Tuning a minibinder against a Streptomyces lipocalin-like protein

The target is a lipocalin-like domain-containing protein from an unclassified Streptomyces, and the sequence may cover just one domain. The binding site lies mostly on its strands and neighboring loops, which offer a mixture of aromatic, aliphatic, polar and charged side chains.

Target sequence: MPEILVGAWESAQPGSNTTLAYRFTGDGRYAYAGVLTYPRSEQKDDFYLLKTTAVGKVDIDGQQLTLRPSSASTTRKDPRFPGDDYTDRPEPLTPKNFTWAVADEVLTLTGEDDLQFVFLRAAS

Starting binder, a helical protein of 86 residues: MSRRERARRLAAKLDEGIAQLLRAAEEASDRFRREIAVAYEIVEETGNVKGALAFLYILLQIITDEEEERRIKELIKLFEELAEEE

Modelled complex:
Amino acid sequence: MPEILVGAWESAQPGSNTTLAYRFTGDGRYAYAGVLTYPRSEQKDDFYLLKTTAVGKVDIDGQQLTLRPSSASTTRKDPRFPGDDYTDRPEPLTPKNFTWAVADEVLTLTGEDDLQFVFLRAAS
Amino acid sequence: MSRRERARRLAAKLDEGIAQLLRAAEEASDRFRREIAVAYEIVEETGNVKGALAFLYILLQIITDEEEERRIKELIKLFEELAEEE
Repeated sequence: MPEILVGAWESAQPGSNTTLAYRFTGDGRYAYAGVLTYPRSEQKDDFYLLKTTAVGKVDIDGQQLTLRPSSASTTRKDPRFPGDDYTDRPEPLTPKNFTWAVADEVLTLTGEDDLQFVFLRAAS
Repeated sequence: MSRRERARRLAAKLDEGIAQLLRAAEEASDRFRREIAVAYEIVEETGNVKGALAFLYILLQIITDEEEERRIKELIKLFEELAEEE
């Protein structure tokens, strides 16, 4: 595990209700979280929530990065359709492949389709 | 390109994005239909292109069906263009 990858990384898209975050540890493991909140109204508890999480192993081969989840789940809370809510619904454990690069505390993960995900190093 | 022409092109591109989100929600599997509909609501109700884009990124991390994945990637590219022109 490259030392420069170790630590926490959060999405660099300001002004959204959405956070994408990765944490990589020196023992070759990762944790991922994606969280979206969307206010349905001005009421405090009237907001849609989607939360995705995954944990597992990360394999590094040069500039190739493969995420191999051992657990992945999704939680939905939607006040307009509360009967359809779920907590920690299991998701498929499909490996994800990226090319990685770090420069100036910016992590870029590039998917097989050339889509790029850009993260800033987080304090934690 | 004039300011009027740029604004017209942006509006047309936004209309296309909204229409594609609606079609994606109609064709989505039960597993993700609600989430795609929320992305549509974000753009249609608030005009928040960046918020919808971020949400599509979350969906892409958990989608495993190839056709759904392809459609979400196409939406991401369209909305990235919209976000850059703002």

Every structure and binding outcome here is computed, with no measurement behind it. Each design is compared with its parent, the best design up to that point. Mutations are always in the binder.

1. Problem: Does isoleucine in place of Glu41 make the binder stick better? Solution: No, predicted binding is far worse. In the parent, this helix 2 glutamate forms a salt bridge with the target's Arg40. Isoleucine cannot pair with a charge, which may be why the mutant has no reliable modelled position on the target. The parent stays.

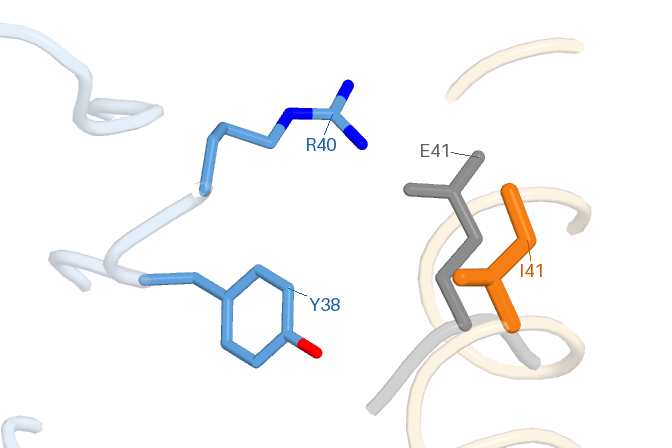
Isoleucine in place of Glu41 near the target's Tyr38 and Arg40, with the old side chain gray, the new one orange and target residues blue. Only one of the repeated predictions is pictured each time, with dashes for its possible hydrogen bonds; the text goes by what most predictions agree on, which may be fewer bonds.

2. Problem: Could asparagine in place of Arg34 weaken the interaction? Solution: Yes, it is predicted to. From helix 2, the arginine bridges to the target's Asp78 and Asp84 and lies against Phe81 and the like-charged Arg76. The mutant cannot be placed with confidence, suggesting that short, neutral asparagine serves those aspartates poorly. The mutation is dropped.

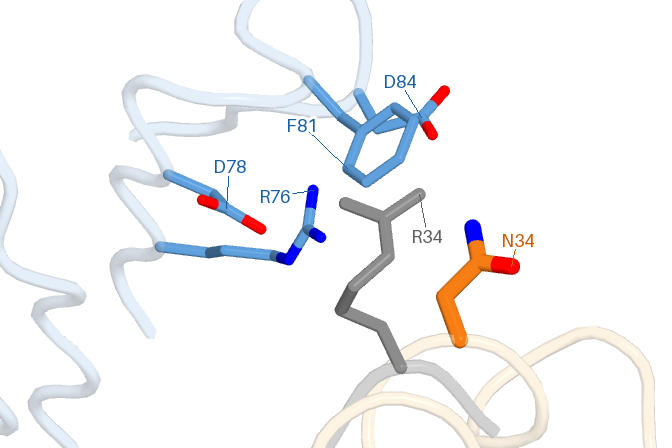
Asparagine in place of Arg34, with the target's Arg76, Asp78, Phe81 and Asp84.

3. Problem: Is it true that asparagine in place of Glu35, with aspartate in place of Thr46, would impair recognition? Solution: True, predicted recognition suffers greatly. Both sit in helix 2. Glu35 pairs with the target's Arg76, hydrogen-bonds to its Tyr48 and touches its Leu50, while Thr46 only grazes the target's Tyr38. No dependable complex emerges. Losing the well-connected glutamate is the likelier cause, though neither mutation is isolated, and neither is kept.

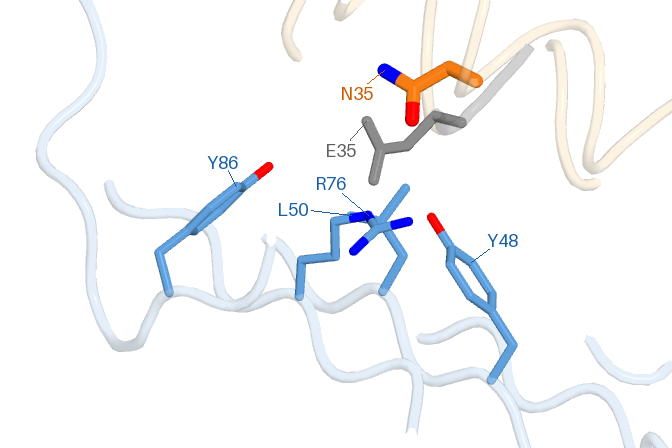
Asparagine in place of Glu35, with the target's Tyr48, Leu50, Arg76 and Tyr86.

4. Problem: Does glutamine in place of Tyr57 disrupt association? Solution: No, it promotes association in the prediction. The helix 3 tyrosine rests against the target's Gln13 and Phe117, whereas glutamine keeps only Phe117. The binder's Glu45 also loses its hydrogen bond to the target's Tyr38. These contacts do not explain the gain, but the design becomes the parent.

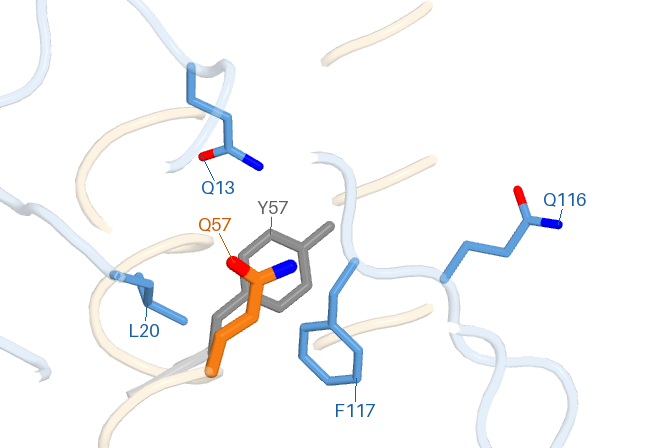
Glutamine in place of Tyr57, with the target's Gln13, Leu20, Gln116 and Phe117.

5. Problem: Is a variant with isoleucine in place of Glu41 and histidine in place of Phe55 a poorer binder than the parent? Solution: Yes, far poorer by prediction. Ile41 still touches the target's Tyr38 but loses the Arg40 salt bridge. In helix 3, Phe55 covers the target's Leu36, Tyr48 and Leu50, and the smaller, more polar histidine misses Leu50. Since Ile41 is damaging alone in design 1, histidine's share is unclear. Both are discarded.

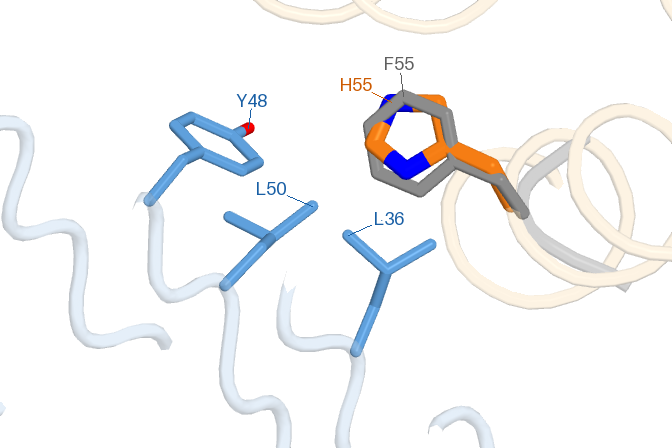
Histidine in place of Phe55, with the target's Leu36, Tyr48 and Leu50.

6. Problem: Is a colleague right to think that aspartate in place of Arg31, with threonine in place of Leu53, binds more poorly? Solution: No, computed binding is comparable. Arg31, in a binder loop, pairs with the target's Glu91 while lying against the like-charged Arg89. Aspartate pairs with Arg89 instead, apparently trading one salt bridge for another. In helix 3, Leu53 only brushes the target's Gln13, and threonine makes no lasting contact. The parent stands.

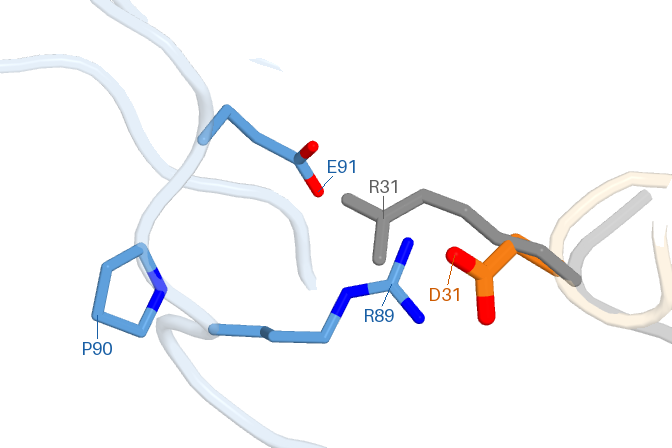
Aspartate in place of Arg31, with the target's Arg89, Pro90 and Glu91.

7. Problem: Does leucine in place of Arg31 help the binder hold the target? Solution: No, modelled binding gets worse. Leucine gives up the target's Arg89 and Glu91 and merely skims its Arg76. Read alongside design 6, this suggests that the position benefits from a charge of either sign, since the target loop offers a partner for each. Arg31 remains.

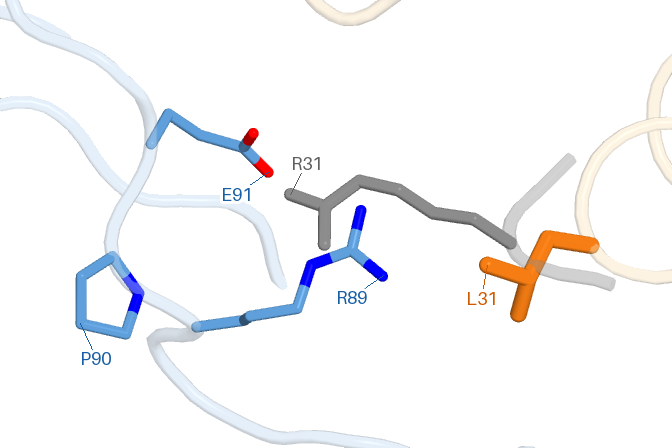
Leucine in place of Arg31, with the target's Arg89, Pro90 and Glu91.

8. Problem: Could threonine in place of Ile62 loosen the interaction? Solution: Yes, a weaker interaction is expected. The helix 3 isoleucine touches the target's Thr52 and Glu91, but threonine reaches only Thr52. The binder's Ile58 gains contact with the target's Leu36, seemingly too little to repay the loss of nonpolar bulk. Ile62 stays.

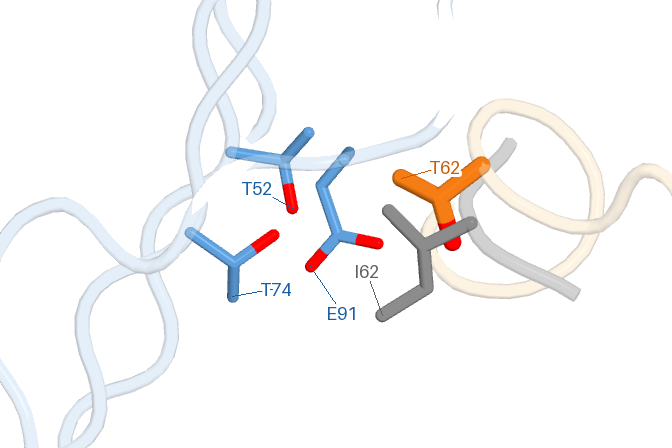
Threonine in place of Ile62, with the target's Thr52, Thr74 and Glu91.

9. Problem: Isoleucine in place of Val38, with asparagine in place of Gly51, would impair recognition: true or false? Solution: False, predicted recognition improves greatly. In helix 2, valine touches the target's Tyr48, and the larger isoleucine reaches the target's Tyr38 as well. In helix 3, glycine scarcely meets the target's Ser16 and Thr18, whereas asparagine hydrogen-bonds to both and to the backbone of Asn17 and Thr18. Fuller packing and new polar bonds may each contribute, and both mutations enter the new parent.

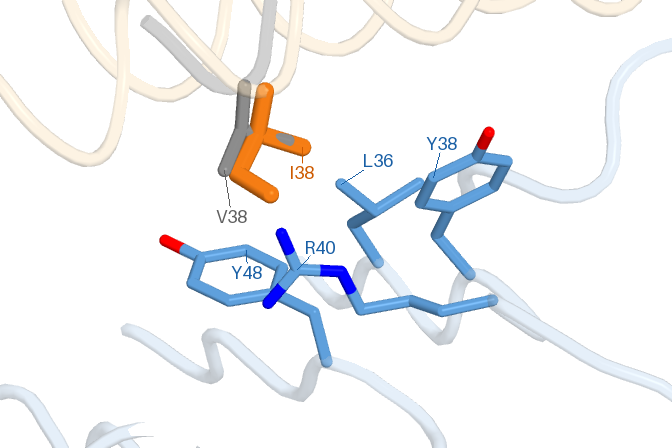
Isoleucine in place of Val38, with the target's Leu36, Tyr38, Arg40 and Tyr48.

10. Problem: Do lysine in place of Arg34 and arginine in place of Lys73 disrupt association? Solution: No, computed association is stronger. Lys34 keeps the salt bridge to the target's Asp84, loses Asp78 and Phe81, and avoids the close approach to positive Arg76. In helix 4, Arg73 retains lysine's contacts with the target's Asp113 and Leu115 and adds a salt bridge to Glu112. The binder's Asn48 also gains a hydrogen bond to the target's Ser16. Less repulsion or the new charge pair could be responsible; the two mutations are carried forward together.

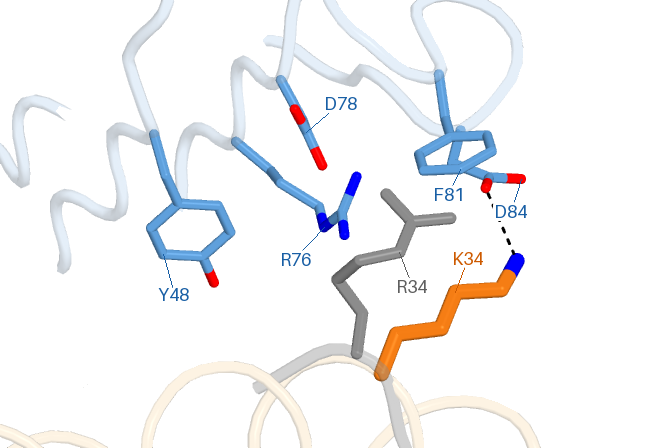
Lysine in place of Arg34, with the target's Tyr48, Arg76, Asp78, Phe81 and Asp84.

11. Problem: Is the variant with alanine in place of Leu22 and asparagine in place of Glu35 a poorer binder than the parent? Solution: Yes, it is predicted to be much poorer. Leu22, in helix 1, has no persistent target contact, while Glu35 engages the target's Tyr48 and Arg76. As in design 3, the binder's placement becomes uncertain, pointing toward the shared loss of glutamate. Neither mutation is kept.

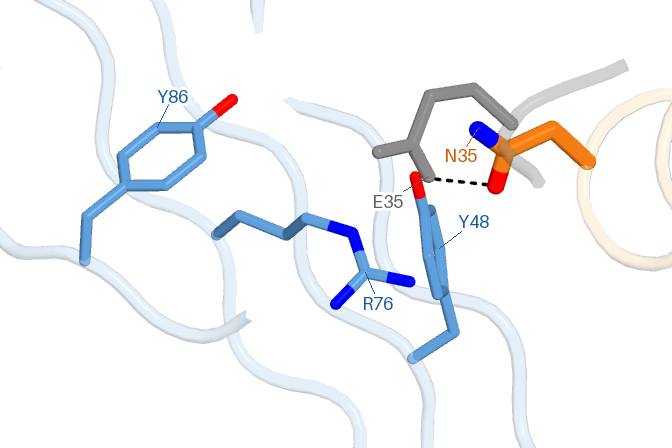
Asparagine in place of Glu35, with the target's Tyr48, Arg76 and Tyr86.

12. Problem: A colleague expects poorer binding with aspartate in place of Asn51 and glutamate in place of Lys77; is that so? Solution: Yes, the prediction agrees. Like asparagine, Asp51 hydrogen-bonds to the target around Ser16 and Asn17. In helix 4, Lys77 bonds to the backbone of the target's Asp113 and lies along Leu115, but glutamate hardly reaches either. An acid beside Asp113 is a plausible cause, although Asp51 is not cleared. The parent stays.

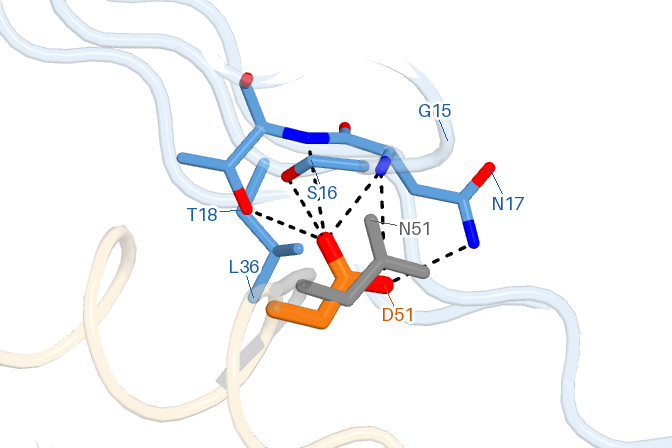
Aspartate in place of Asn51, with the target's Gly15, Ser16, Asn17, Thr18 and Leu36.

13. Problem: Does valine in place of Thr64 make the binder stick better? Solution: No, predicted binding is worse. In this binder loop, both side chains rest on the target's Pro92, so the local contact offers no explanation. Farther away, the binder's Asn48 loses the target's Ser16, and Asn51 loses Gly15, perhaps reflecting a small shift in seating. Thr64 is retained.

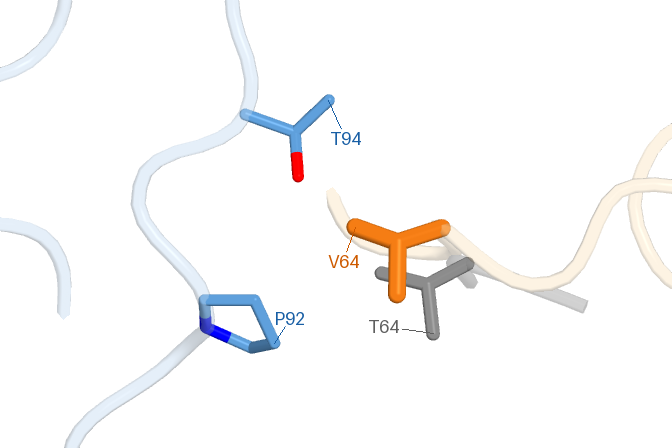
Valine in place of Thr64, with the target's Pro92 and Thr94.

14. Problem: Could threonine in place of Ile38, with valine in place of Thr64, weaken the interaction? Solution: Yes, and the computed loss is large. Thr38 still meets the target's Tyr48 and Val64 its Pro92, but the binder's Glu35 loses its hydrogen bond to that tyrosine. The drop exceeds that for Val64 alone, suggesting that a smaller, polar residue at binder position 38 suits this aromatic surface poorly. Both are dropped.

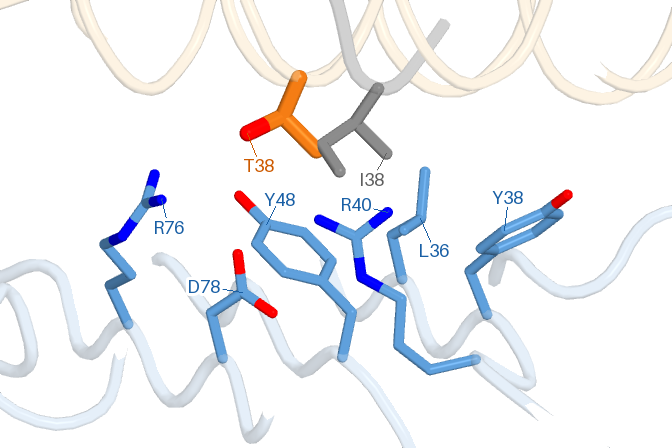
Threonine in place of Ile38, with the target's Leu36, Tyr38, Arg40, Tyr48, Arg76 and Asp78.

15. Problem: Is it true that aspartate in place of the binder's Asn48 would impair recognition? Solution: Not true, predicted recognition holds steady. From this loop, either residue hydrogen-bonds to the target's Ser16, whose hydroxyl can partner an amide or a carboxylate. That probably accounts for the tolerance. The parent is unchanged.

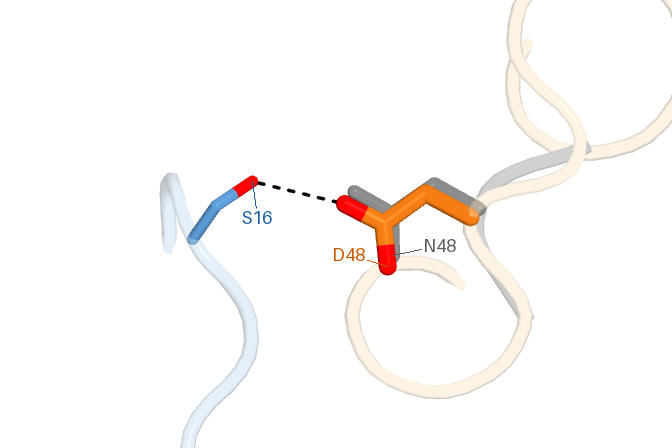
Aspartate in place of Asn48, with the target's Ser16.

16. Problem: Do asparagine in place of Glu35 and threonine in place of Ile38 disrupt association? Solution: Yes, severely in the prediction. Both parent residues contact the target's Tyr48, and Glu35 also pairs with Arg76. The mutant has no trustworthy bound arrangement. Each mutation appears in other badly affected designs, so blame cannot be divided, and neither is kept.

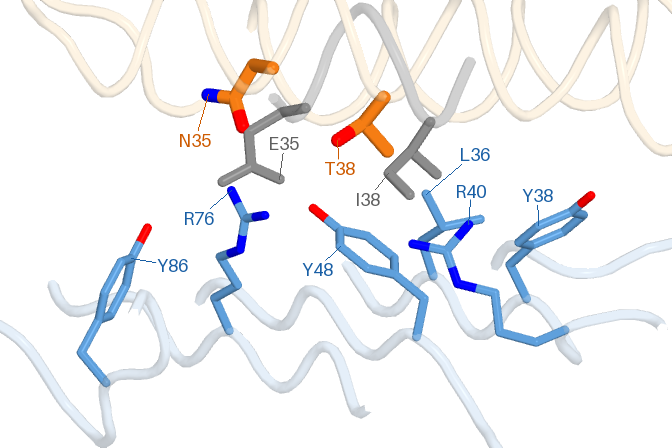
Threonine in place of Ile38 and asparagine in place of Glu35, with the target's Leu36, Tyr38, Arg40, Tyr48, Arg76 and Tyr86.

17. Problem: Is the variant with serine in place of Gln61 and valine in place of Thr64 a poorer binder than the parent? Solution: No, it is modelled as equivalent. Gln61, in helix 3, touches the target's Tyr32 and bonds through its backbone to Lys96. Serine loses that bond but gains one to Tyr32, while Val64 stays on the target's Pro92. Because Val64 alone is harmful, serine may be compensating. With no net gain, the parent stands.

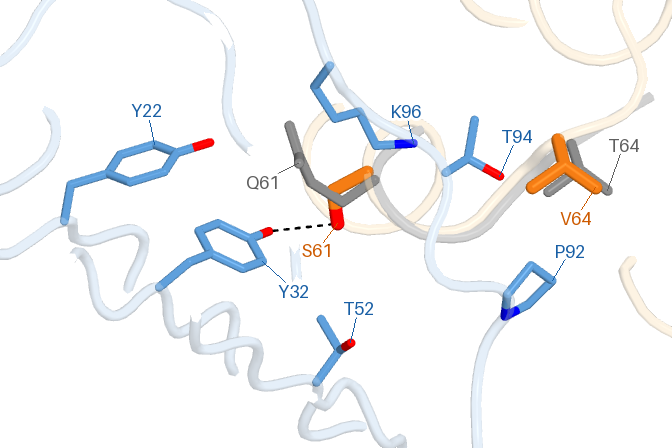
Serine in place of Gln61 and valine in place of Thr64, with the target's Tyr22, Tyr32, Thr52, Pro92, Thr94 and Lys96.

18. Problem: Would a colleague be right that alanine in place of Leu22, with methionine in place of Ile42, binds more poorly? Solution: No, expected binding is comparable. Neither residue at binder position 22 holds a target contact. In helix 2, methionine keeps isoleucine's contact with the target's Tyr38 and adds Leu36, while the binder's Ile62 loses the target's Thr52. The apparent tolerance of Ala22 further implicates Asn35 in design 11. Neither mutation is adopted.

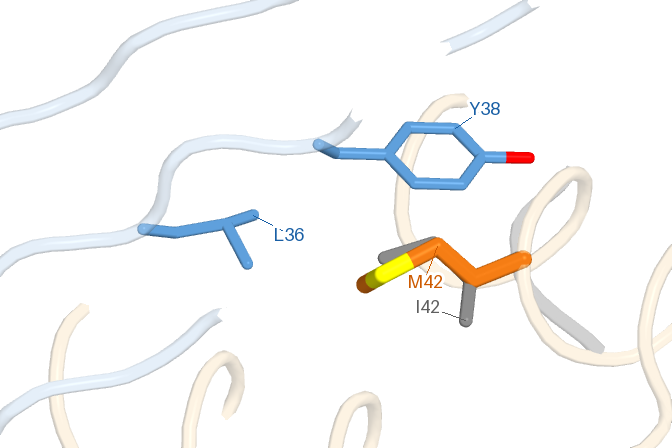
Methionine in place of Ile42, with the target's Leu36 and Tyr38.

19. Problem: Do glutamine in place of Glu41 and histidine in place of Lys77 improve the binder's hold? Solution: No, predicted binding is far worse. Glutamine reduces the salt bridge with the target's Arg40 to a hydrogen bond and leaves the target's Tyr38. Histidine keeps the target's Leu115 and the backbone bond to Asp113, but no longer nestles against that aspartate. Losing the charge at position 41 fits the earlier isoleucine results, though mostly neutral histidine may also contribute. Both are discarded.

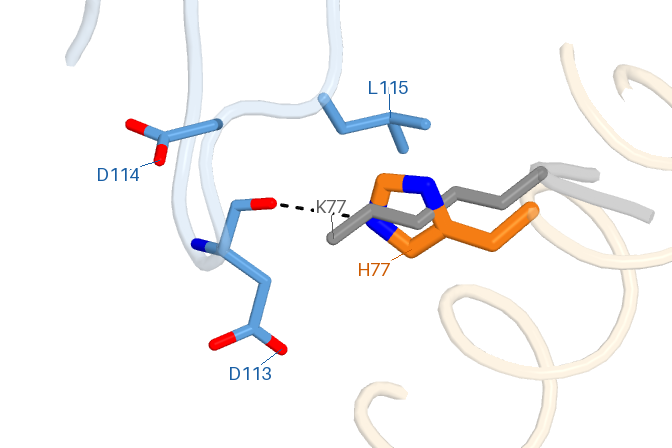
Histidine in place of Lys77, with the target's Asp113, Asp114 and Leu115.

The best design overall is design 10, predicted to bind far better than the start and with a confidently modelled interface. It carries lysine in place of Arg34, isoleucine in place of Val38, asparagine in place of Gly51, glutamine in place of Tyr57 and arginine in place of Lys73.

Final binder: MSRRERARRLAAKLDEGIAQLLRAAEEASDRFRKEIAIAYEIVEETGNVKNALAFLQILLQIITDEEEERRIRELIKLFEELAEEE

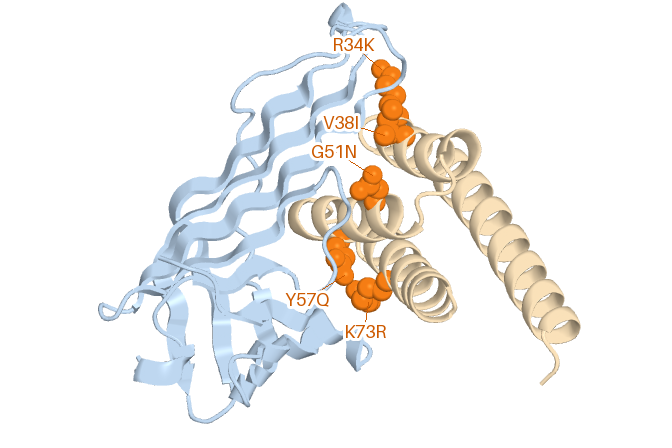
The whole final complex, with the target pale blue, the binder pale orange and side chains that differ from the start as orange spheres.

What does this target want from a binder? The predictions favor matched charges: glutamates at binder positions 35 and 41 for the target's Arg76 and Arg40, and positive residues at 34, facing the target's Asp84, and at 73 and 77, near its Glu112 and Asp113. Binder position 31 appears to accept either charge.

They also favor substantial nonpolar side chains in the binder's Ile38, Phe55 and Ile62, against the target's Tyr48, Leu36 and Thr52. Polar residues at binder positions 48 and 51 suit the target's Ser16 and Asn17, and glutamine is preferred to tyrosine at 57. The evidence for binder positions 35, 38, 51, 55, 73 and 77 comes only from paired mutations, so it is less certain.

The changes to avoid, by these predictions, are removing the binder's charge at 31, 34, 35, 41 or 77, putting threonine at 38 or 62, and introducing valine alone at 64.